The target is the DUF4157 domain-containing protein from Noviherbaspirillum.

Target sequence: MALSTLLLGRLLAAAVQFSGLPAIDVSDLPPIDVIDTGAFLKAVCPQKPARCVPMMAAFDTQHYRIVIRDSLNMDDPSHNSFLVHEMVHVLQYKRDGSTRFMSCEAVIESERQAFNAQNLYMESNGLLQREGSMLRYMKCPPPNRPVGDNSPPS

Starting binder: NNFKNLRPSFSLRPFMKKGLSKKEKLRKFAKFIKNVPLDPEVEDAYLYAVARGMIPVFLEELPEYTKEDVMKEAEKQ

Backbone model:
């Protein structure tokens, strides 16, 4: 696995361009670790790794690092688009600190920005694939959730 | 509470790999669904929302299945 400085610079430039967030230097990015899928799931969901199977990458604000599943091919723009997504989260963190991510609703809002940038990056590379379509249907549960208030079917 | 400190990117890609049969795709997705709805804690609010948002997208990809099919398969897992 190779994450060259040239690739990282290109992906960060895309994250800045497509999010509109203030730029940072590539040297200000957290360390980026590509790790075994089993290790990834245990790192992001230590109590129940199976809950996090759909997670492709994550930015850890506590340890200031990005972790990525080794099943992603970083030479493929559809795959490295998930690193663009995480770089948007780094940019959000640099601007706002942790407070933007303190509620389910705030997390969903931040995800819309990151997926939008990720999808614009893929489009700029001539790709038709899009990620994050589930956002259209995501609803945060109320504190004491009544039966039947889950994601309404369409 | 990992999700206070984690900013993940999620995708249906792990459930929709080429070479899997439609039944295997259903089984893998249902296994994920079973693991999320049973534990409604603060970190679970986000995972709950993700899981609920993924169901209709999964059904758009495999329209021969219904939400009931997903939930019944999850009960088997």
């Amino acid at each position: 696995m190779a994450l060259s400085t040239l690739l990282l610079g290109r992906l960060l430039a895309a994250a800045v361009q497509f999010s509109g967030l203030p730029a940072i230097d590539v040297s200000d990015l957290p360390p980026i670790d590509v790790i075994d899928t089993g290790a990834f799931l245990k790192a992001v969901c230590p109590q129940k790794p199976a809950r996090c199977v759909p997670m492709m990458a994550a930015f850890d604000t506590q340890h200031y690092r990005i972790v990525i599943r080794d099943s992603l091919n970083m030479d493929d723009p559809s795959h490295n688009s998930f690193l663009v997504h995480e770089m948007v989260h780094v940019l959000q963190y640099k601007r706002d600190g942790s407070t933007r991510f303190m509620s389910c609703e705030a997390v969903i809002e931040s995800e819309r920005q990151a997926f939008n940038a990720q999808n614009l990056y893929m489009e700029s590379n001539g790709l038709l694939q899009r990620e994050g379509s589930m956002l259209r249907y995501m609803k945060c549960p109320p504190p004491n959730r009544p039966v039947g208030d889950n994601s309404p079917p369409s | 509470n990992n999700f206070k400190n984690l900013r993940p990117s999620f995708s249906l890609r792990p459930f929709m790999k080429k070479g899997l049969s439609k039944k295997e795709k259903l089984r893998k997705f249902a296994k994920f669904i079973k693991n999320v709805p049973l534990d409604p804690e603060v970190e679970d609010a986000y995972l709950y929302a993700v899981a609920r948002g993924m169901i209709p997208v999964f059904l758009e990809e495999l329209p021969e299945y219904t939400k009931e099919d997903v939930m019944k398969e999850a009960e088997k897992q």

All structures and outcomes here are computed predictions, not experimental measurements.

## Variant 1

The binder takes L6->M + A45->E + A49->I. Its strand residue L6 rests on target V44 and D60, while in its second helix A45 grazes target P141 and A49 grazes M138 and K139.

The modelled interface improves, and this variant becomes the template. M6 keeps the same partners, I49 packs against M138, and E45 meets P141 and forms a salt bridge with target R145. Binder R7 also pairs with target E111. Added charge pairing and a fuller side chain at M138 may both help, though no swap is isolated.

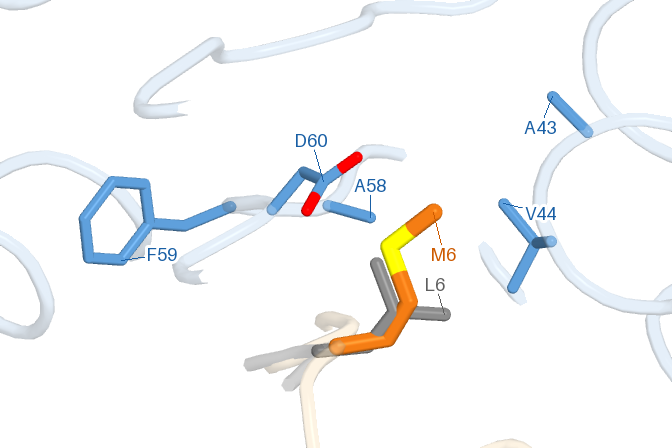
L6->M beside target V44 and D60, with the old side chain gray, the new one orange and target residues blue. Only one of the repeated predictions is pictured each time, with dashes for its possible hydrogen bonds; the discussion ignores those that don't recur across predictions.

## Variant 2

The swaps are N5->T + V57->T + E60->Y. Binder N5 hydrogen-bonds through its backbone to target T61 and touches Q62. V57 lies against target S133, M134 and Y137, and E60 bonds to R136 and Y137.

Predicted affinity is about the same, and the template stays. T5 keeps the backbone bonds, T57 holds only M134, and Y60 has no steady partner. The contacts at this end of the second helix appear dispensable.

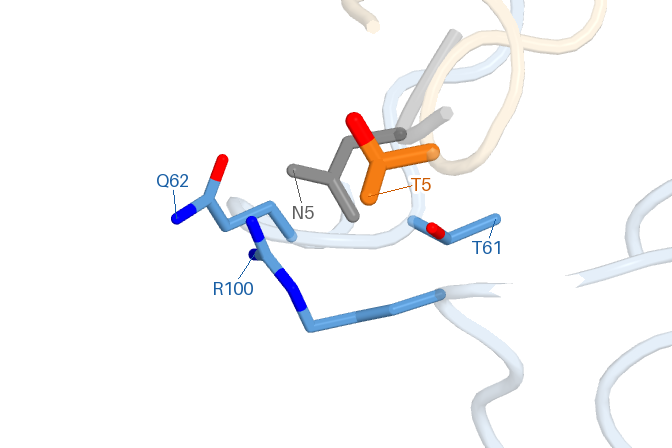
N5->T near target T61 and Q62.

## Variant 3

Next comes F10->I + F15->D + E41->V. On the binder's strand, F10 sits among target M55, E111, F115, M134 and M138. Loop residue F15 covers target V53 and P54, while E41 brushes the stretch around R145.

The modelled interaction gets much weaker, so the swaps are dropped. I10 reaches only M55 and M134, D15 scarcely meets V53, and V41 skims N144. Losing both aromatic rings from largely nonpolar surfaces, and putting a charge on one, is the likely cost.

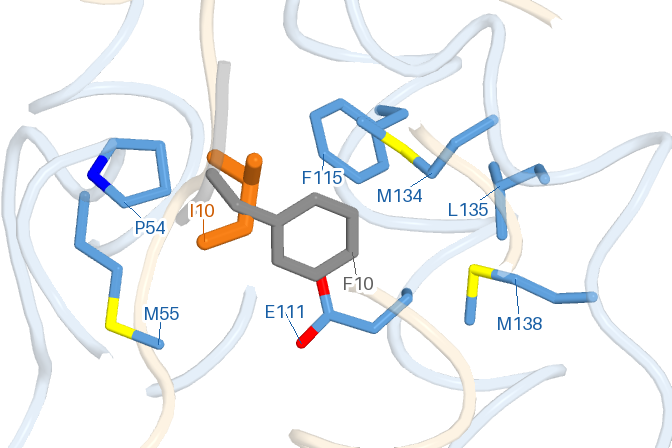
F10->I among target M55, F115, M134 and M138.

## Variant 4

This variant carries S11->F + R13->S + G53->I. Binder S11 bonds to the target's P54 backbone and to E131. R13 forms a salt bridge with E131 and hydrogen bonds with H79 and Q129, and both residues lie on M56 and F82. Binder G53 lightly touches target M134, Y137 and M138.

By the model, this design is far less likely to bind, and it is set aside. It finds no reliable pose, so its contacts cannot be read. Dismantling the polar network around E131 could be responsible, as could crowding at binder position 11 or 53.

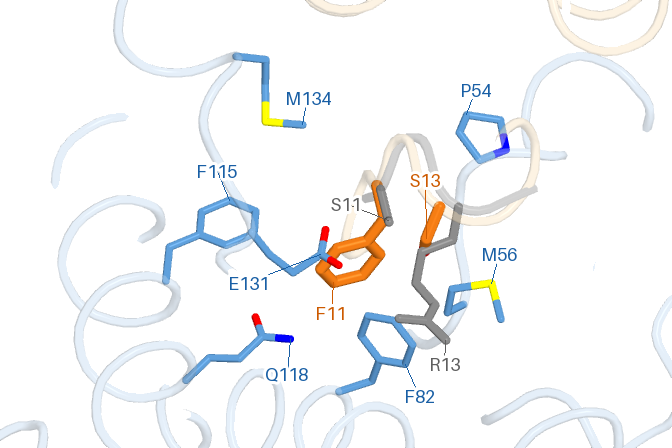
S11->F + R13->S around target M56, F82 and E131.

## Variant 5

Here the binder gets N2->I + F3->H + V57->I. N2 has no lasting contact, F3 leans on target C52, and V57 lies on S133, M134 and Y137.

The set is predicted to be tolerated, with no gain to justify replacing the template. H3 lets go of C52, I2 picks it up, and I57 keeps valine's partners. The binder's N-terminus seems loose enough for one residue to stand in for another.

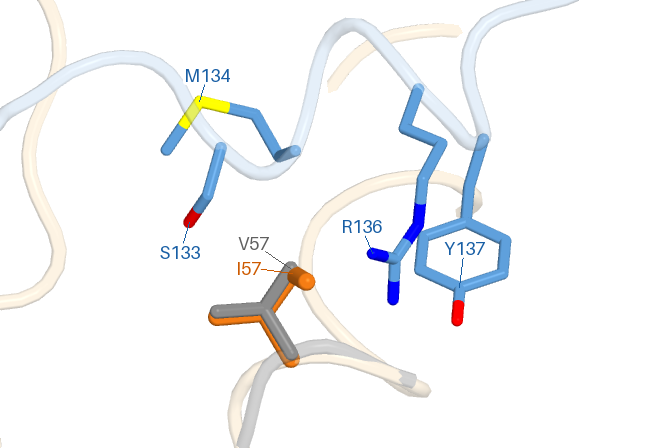
V57->I against target S133, M134 and Y137.

## Variant 6

M6->L + F32->W + I49->A restores two starting residues and enlarges a ring in the binder's first helix. M6 touches target V44 and D60, F32 covers R51 and P54, and I49 meets M138.

The modelled interface neither improves nor deteriorates, and the template stands. L6 adds target A58, W32 adds a hydrogen bond to the R51 backbone, and A49 still reaches M138. This hints that E45 mattered most in variant 1, although W32 could be masking a loss.

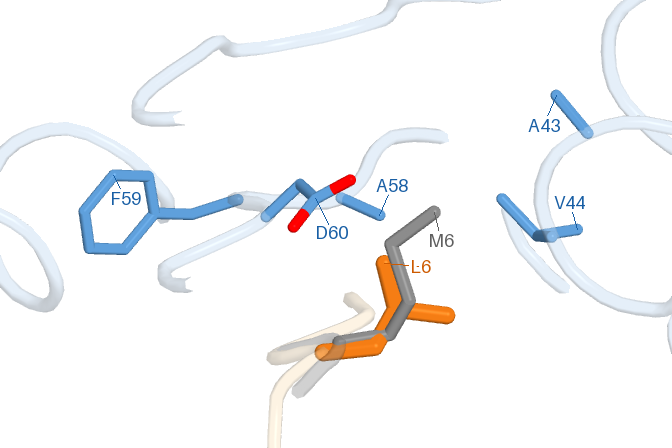
M6->L beside target V44, A58 and D60.

## Variant 7

The swaps are N5->D + L47->E + V50->A. Binder N5 meets target T61 and Q62, while in the second helix L47 packs against target R51 and V50 against M138.

Predicted affinity falls, and the variant is discarded. D5 and A50 keep their predecessors' partners, but E47 leaves R51 despite its complementary charge. Binder R7 also loses its bridge to target E111. Reduced nonpolar bulk may seat the helix less well, though the acid at position 5 cannot be excluded.

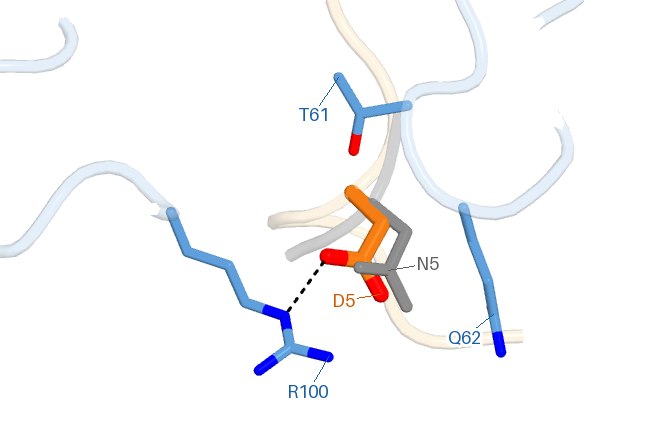
N5->D near target T61 and Q62.

## Variant 8

N5->F + M6->Y + R7->Q changes a consecutive stretch of the binder. N5 touches target T61 and Q62, and M6 touches V44 and D60. R7 pairs its backbone with F59, lies along H89 and V107, and bridges to E111.

The design is about as likely to bind, by the model, so the template is kept. The backbone bonds survive, Y6 gains target A43, A58 and a hydrogen bond to D60, and Q7 rests on H89 and F101 without the salt bridge. Backbone pairing probably matters more here than side-chain identity, though Y6 may offset the lost bridge.

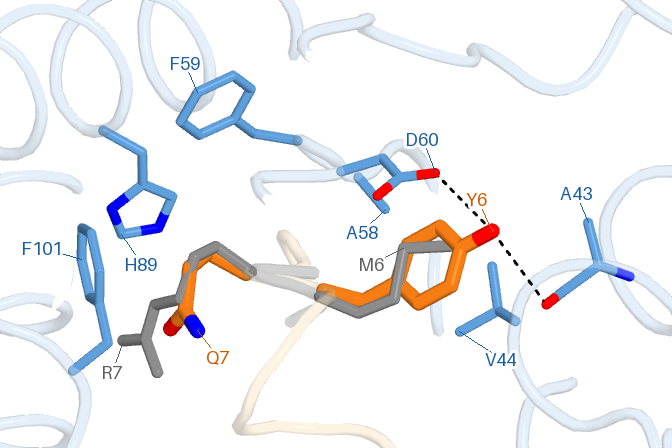
M6->Y + R7->Q along target V44, F59, D60 and H89.

## Variant 9

The binder receives P37->S + G53->K + M54->I. P37 touches target R51, G53 sits just off M134, Y137 and M138, and M54 spans target P54 and M134.

The modelled interface deteriorates sharply, and nothing is carried forward. S37 loses R51, I54 keeps only M134, and K53 presses on Y137 and M138. As in variant 4, a side chain replaces the glycine, which may keep the helix from lying close to the target. The branched I54 could also contribute.

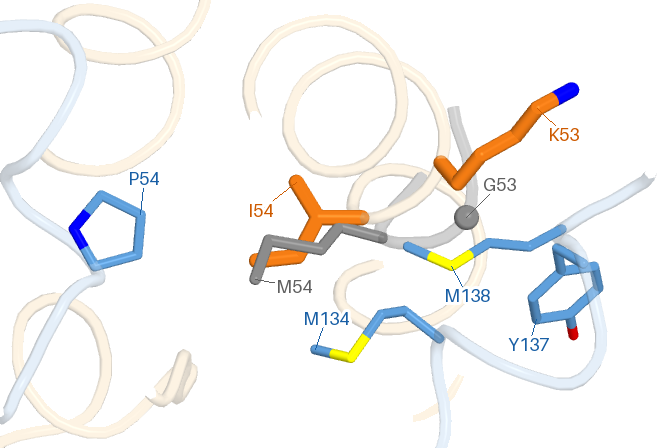
G53->K + M54->I facing target P54, M134, Y137 and M138.

## Variant 10

This set is P14->L + E45->F + I49->L. Binder P14 rests on target V53 and M56, E45 meets P141 and R145, and I49 touches M138.

The combination is predicted to be severely damaging and is rejected. The pose shifts: F45 now lies on target K48, R51 and C52, L49 grazes the surface around C52 and M55, and L14 has no steady partner. An aromatic ring at 45 may draw the helix to another patch, while losing proline may loosen the loop.

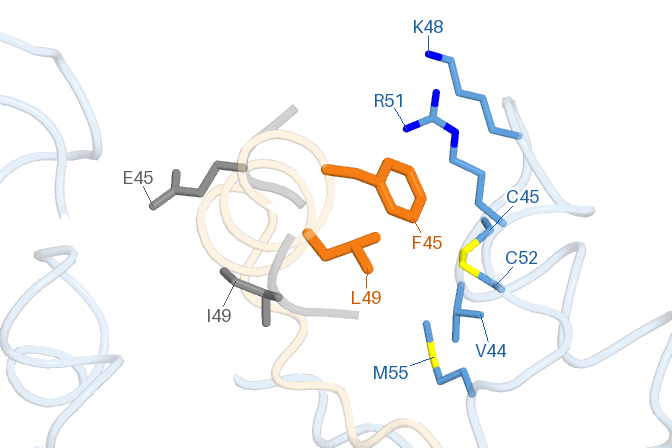
E45->F + I49->L near target K48, R51, C52 and M55, with the old binder laid onto the new pose.

## Variant 11

The swaps are F3->V + K4->E + G53->R. Binder F3 touches target C52, K4 skims T61 and M102, and G53 lies close to M134, Y137 and M138.

Predicted affinity falls steeply, leaving the template in place. V3 and E4 make no stable contact, while R53 packs on Y137 and M138 and bonds to the Y137 backbone. Since position 3 lost its contact harmlessly in variant 5, suspicion returns to bulk at 53, although the charge reversal at 4 is not tested alone.

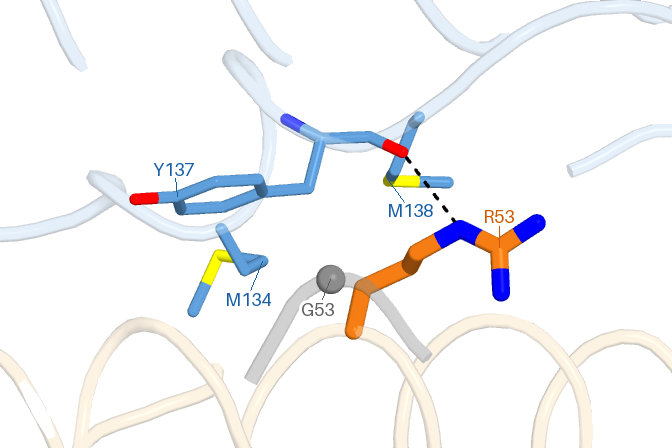
G53->R beside target M134, Y137 and M138.

## Variant 12

Next is P37->L + V42->N + Y48->K. Binder P37 touches target R51, whereas V42 and Y48 have no steady target partner.

The modelled interaction gets stronger, making this the new template. Of the new residues only N42 holds a contact, with R51. Nearby, binder V36 packs against R51 and binder D39 gains a salt bridge to the target's K48. The benefit may be indirect, with the loop between the helices settling better against this basic patch.

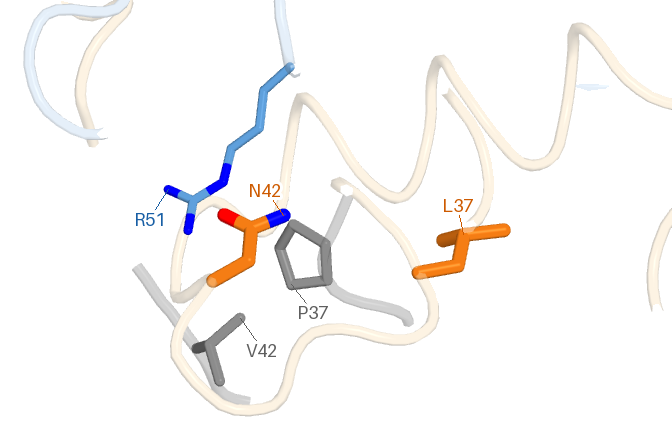
P37->L + V42->N around target R51.

## Variant 13

The new template takes N5->I + R7->K + I49->L. Binder N5 bonds to target T61 and Q62, R7 bonds to F59, S110 and E111, and I49 lies on M138.

Predicted affinity holds level, and the swaps are not adopted. I5 gives up Q62 but keeps the backbone bonds, K7 reproduces arginine's polar links, and L49 adds target K139. Similar chemistry at 7 and 49 probably explains the tolerance, which also makes L49 an unlikely sole cause in variant 10.

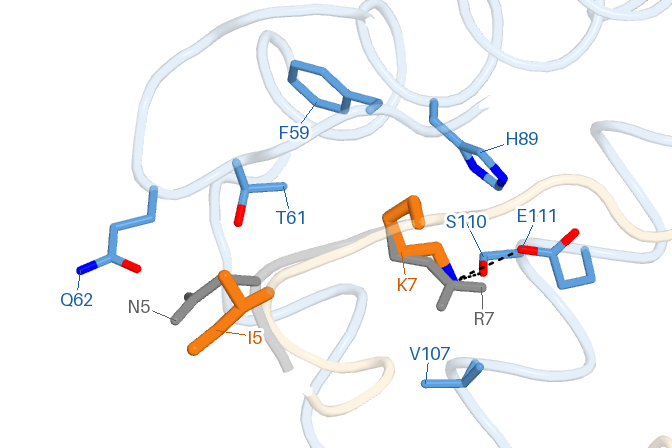
N5->I + R7->K near target T61, H89, S110 and E111.

## Variant 14

This variant has N5->Q + V36->W + E45->V. Binder N5 engages target T61 and Q62, V36 touches R51, and E45 has no steady contact in this template.

The model makes it less likely to bind, so it is dropped. Q5 keeps the T61 bonds, V45 meets target P141, and W36 spreads over R51, P54 and M55. Binder F32 and L47 both lose R51, suggesting that the large ring displaces its neighbours. Removing the acid at 45 may also cost something.

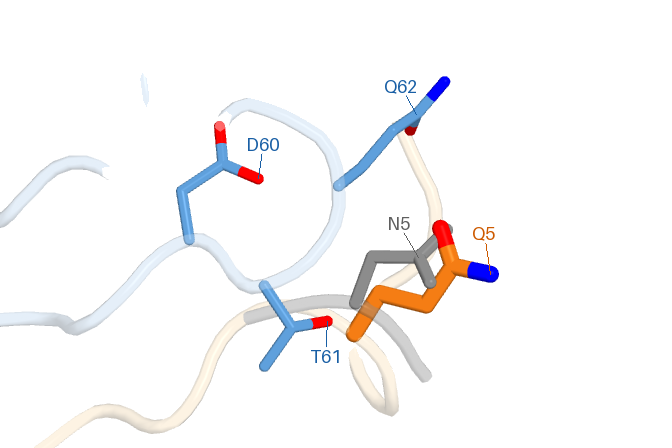
N5->Q beside target T61 and Q62.

## Variant 15

The swaps are F3->L + M6->I + P8->L. Binder F3 rests on target C52 and M55, M6 on V44 and D60, and P8 on M55.

The modelled interaction is essentially unchanged, as is the template. L3 moves to target V107 and I6 keeps only D60, while L8 covers V44, M55 and A58. Nonpolar coverage seems to be redistributed without net benefit.

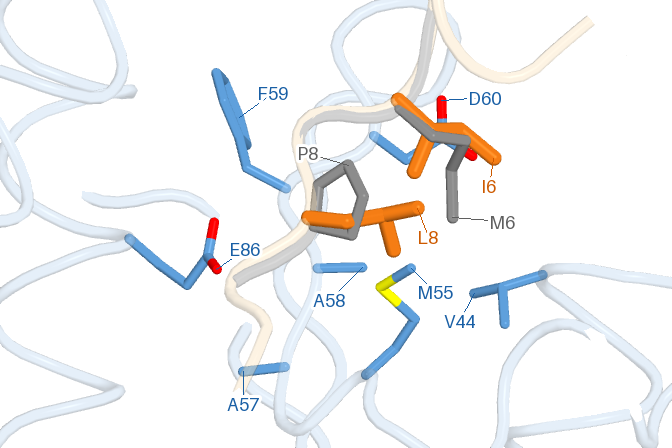
M6->I + P8->L over target V44, M55, A58 and D60.

## Variant 16

The binder takes F3->Y + K4->R + D39->F. F3 touches target C52 and M55, K4 skims T61 and F101, and D39 forms salt bridges with target K48 and R51.

These swaps are predicted to be tolerated but bring no advantage, and the template remains. Y3 only brushes target C104, R4 has no steady partner, and F39 packs on target K48. The D39 bridges thus look replaceable, so they may not explain the gain in variant 12.

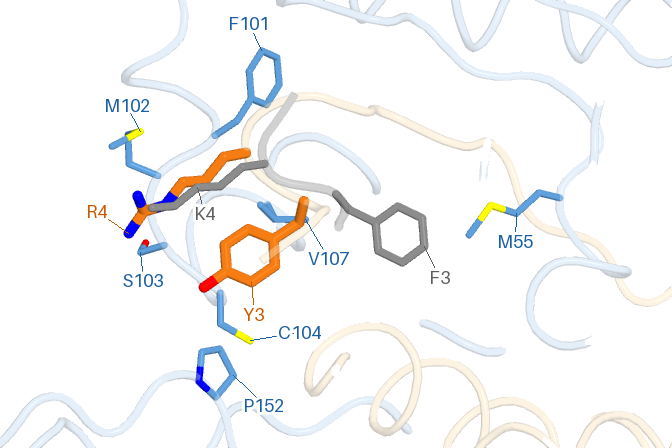
F3->Y + K4->R near target M55, F101 and C104.

## What the predictions favor

The best design is variant 12, which combines L6->M + A45->E + A49->I with P37->L + V42->N + Y48->K. Its interface is modelled with confidence, and its predicted affinity is above that of the start.

Final binder: NNFKNMRPSFSLRPFMKKGLSKKEKLRKFAKFIKNVLLDPENEDEYLKIVARGMIPVFLEELPEYTKEDVMKEAEKQ

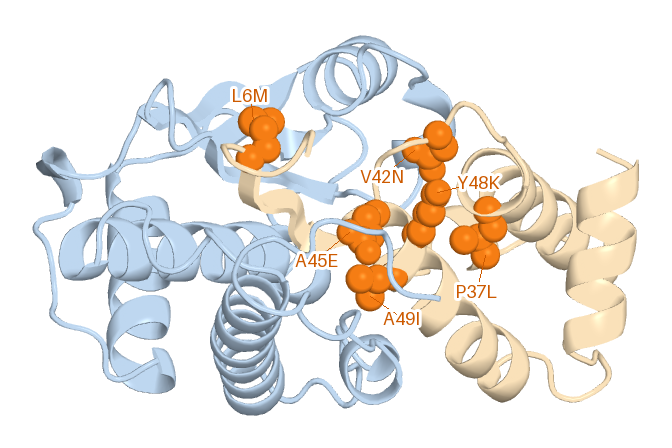
The final complex, with the target pale blue, the binder pale orange and side chains that differ from the start as orange spheres.

The predictions favor a binder whose residues 5 to 11 pair through the backbone with the target from T61 to P54. Side chains at binder positions 3 and 5 to 8 have latitude. The following stretch appears more demanding: small polar S9 at target E86, S11 and basic R13 at E131, aromatic F10 and F15 around target P54, and P14 on V53 and M56. S9 is never varied, and the others change only in groups, so their individual importance is inferred.

On the binder's helices, the model favors an aromatic at 32, compact V36 and nonpolar L47 around target R51. It also favors nonpolar V50 and M54 toward target M138 and M134, glycine at 53 and glutamate at 45. The changes to avoid, all seen in company with other swaps, are bulk at binder positions 11, 36 and 53, an acid at 15 or 47, and a hydrophobic residue at 45.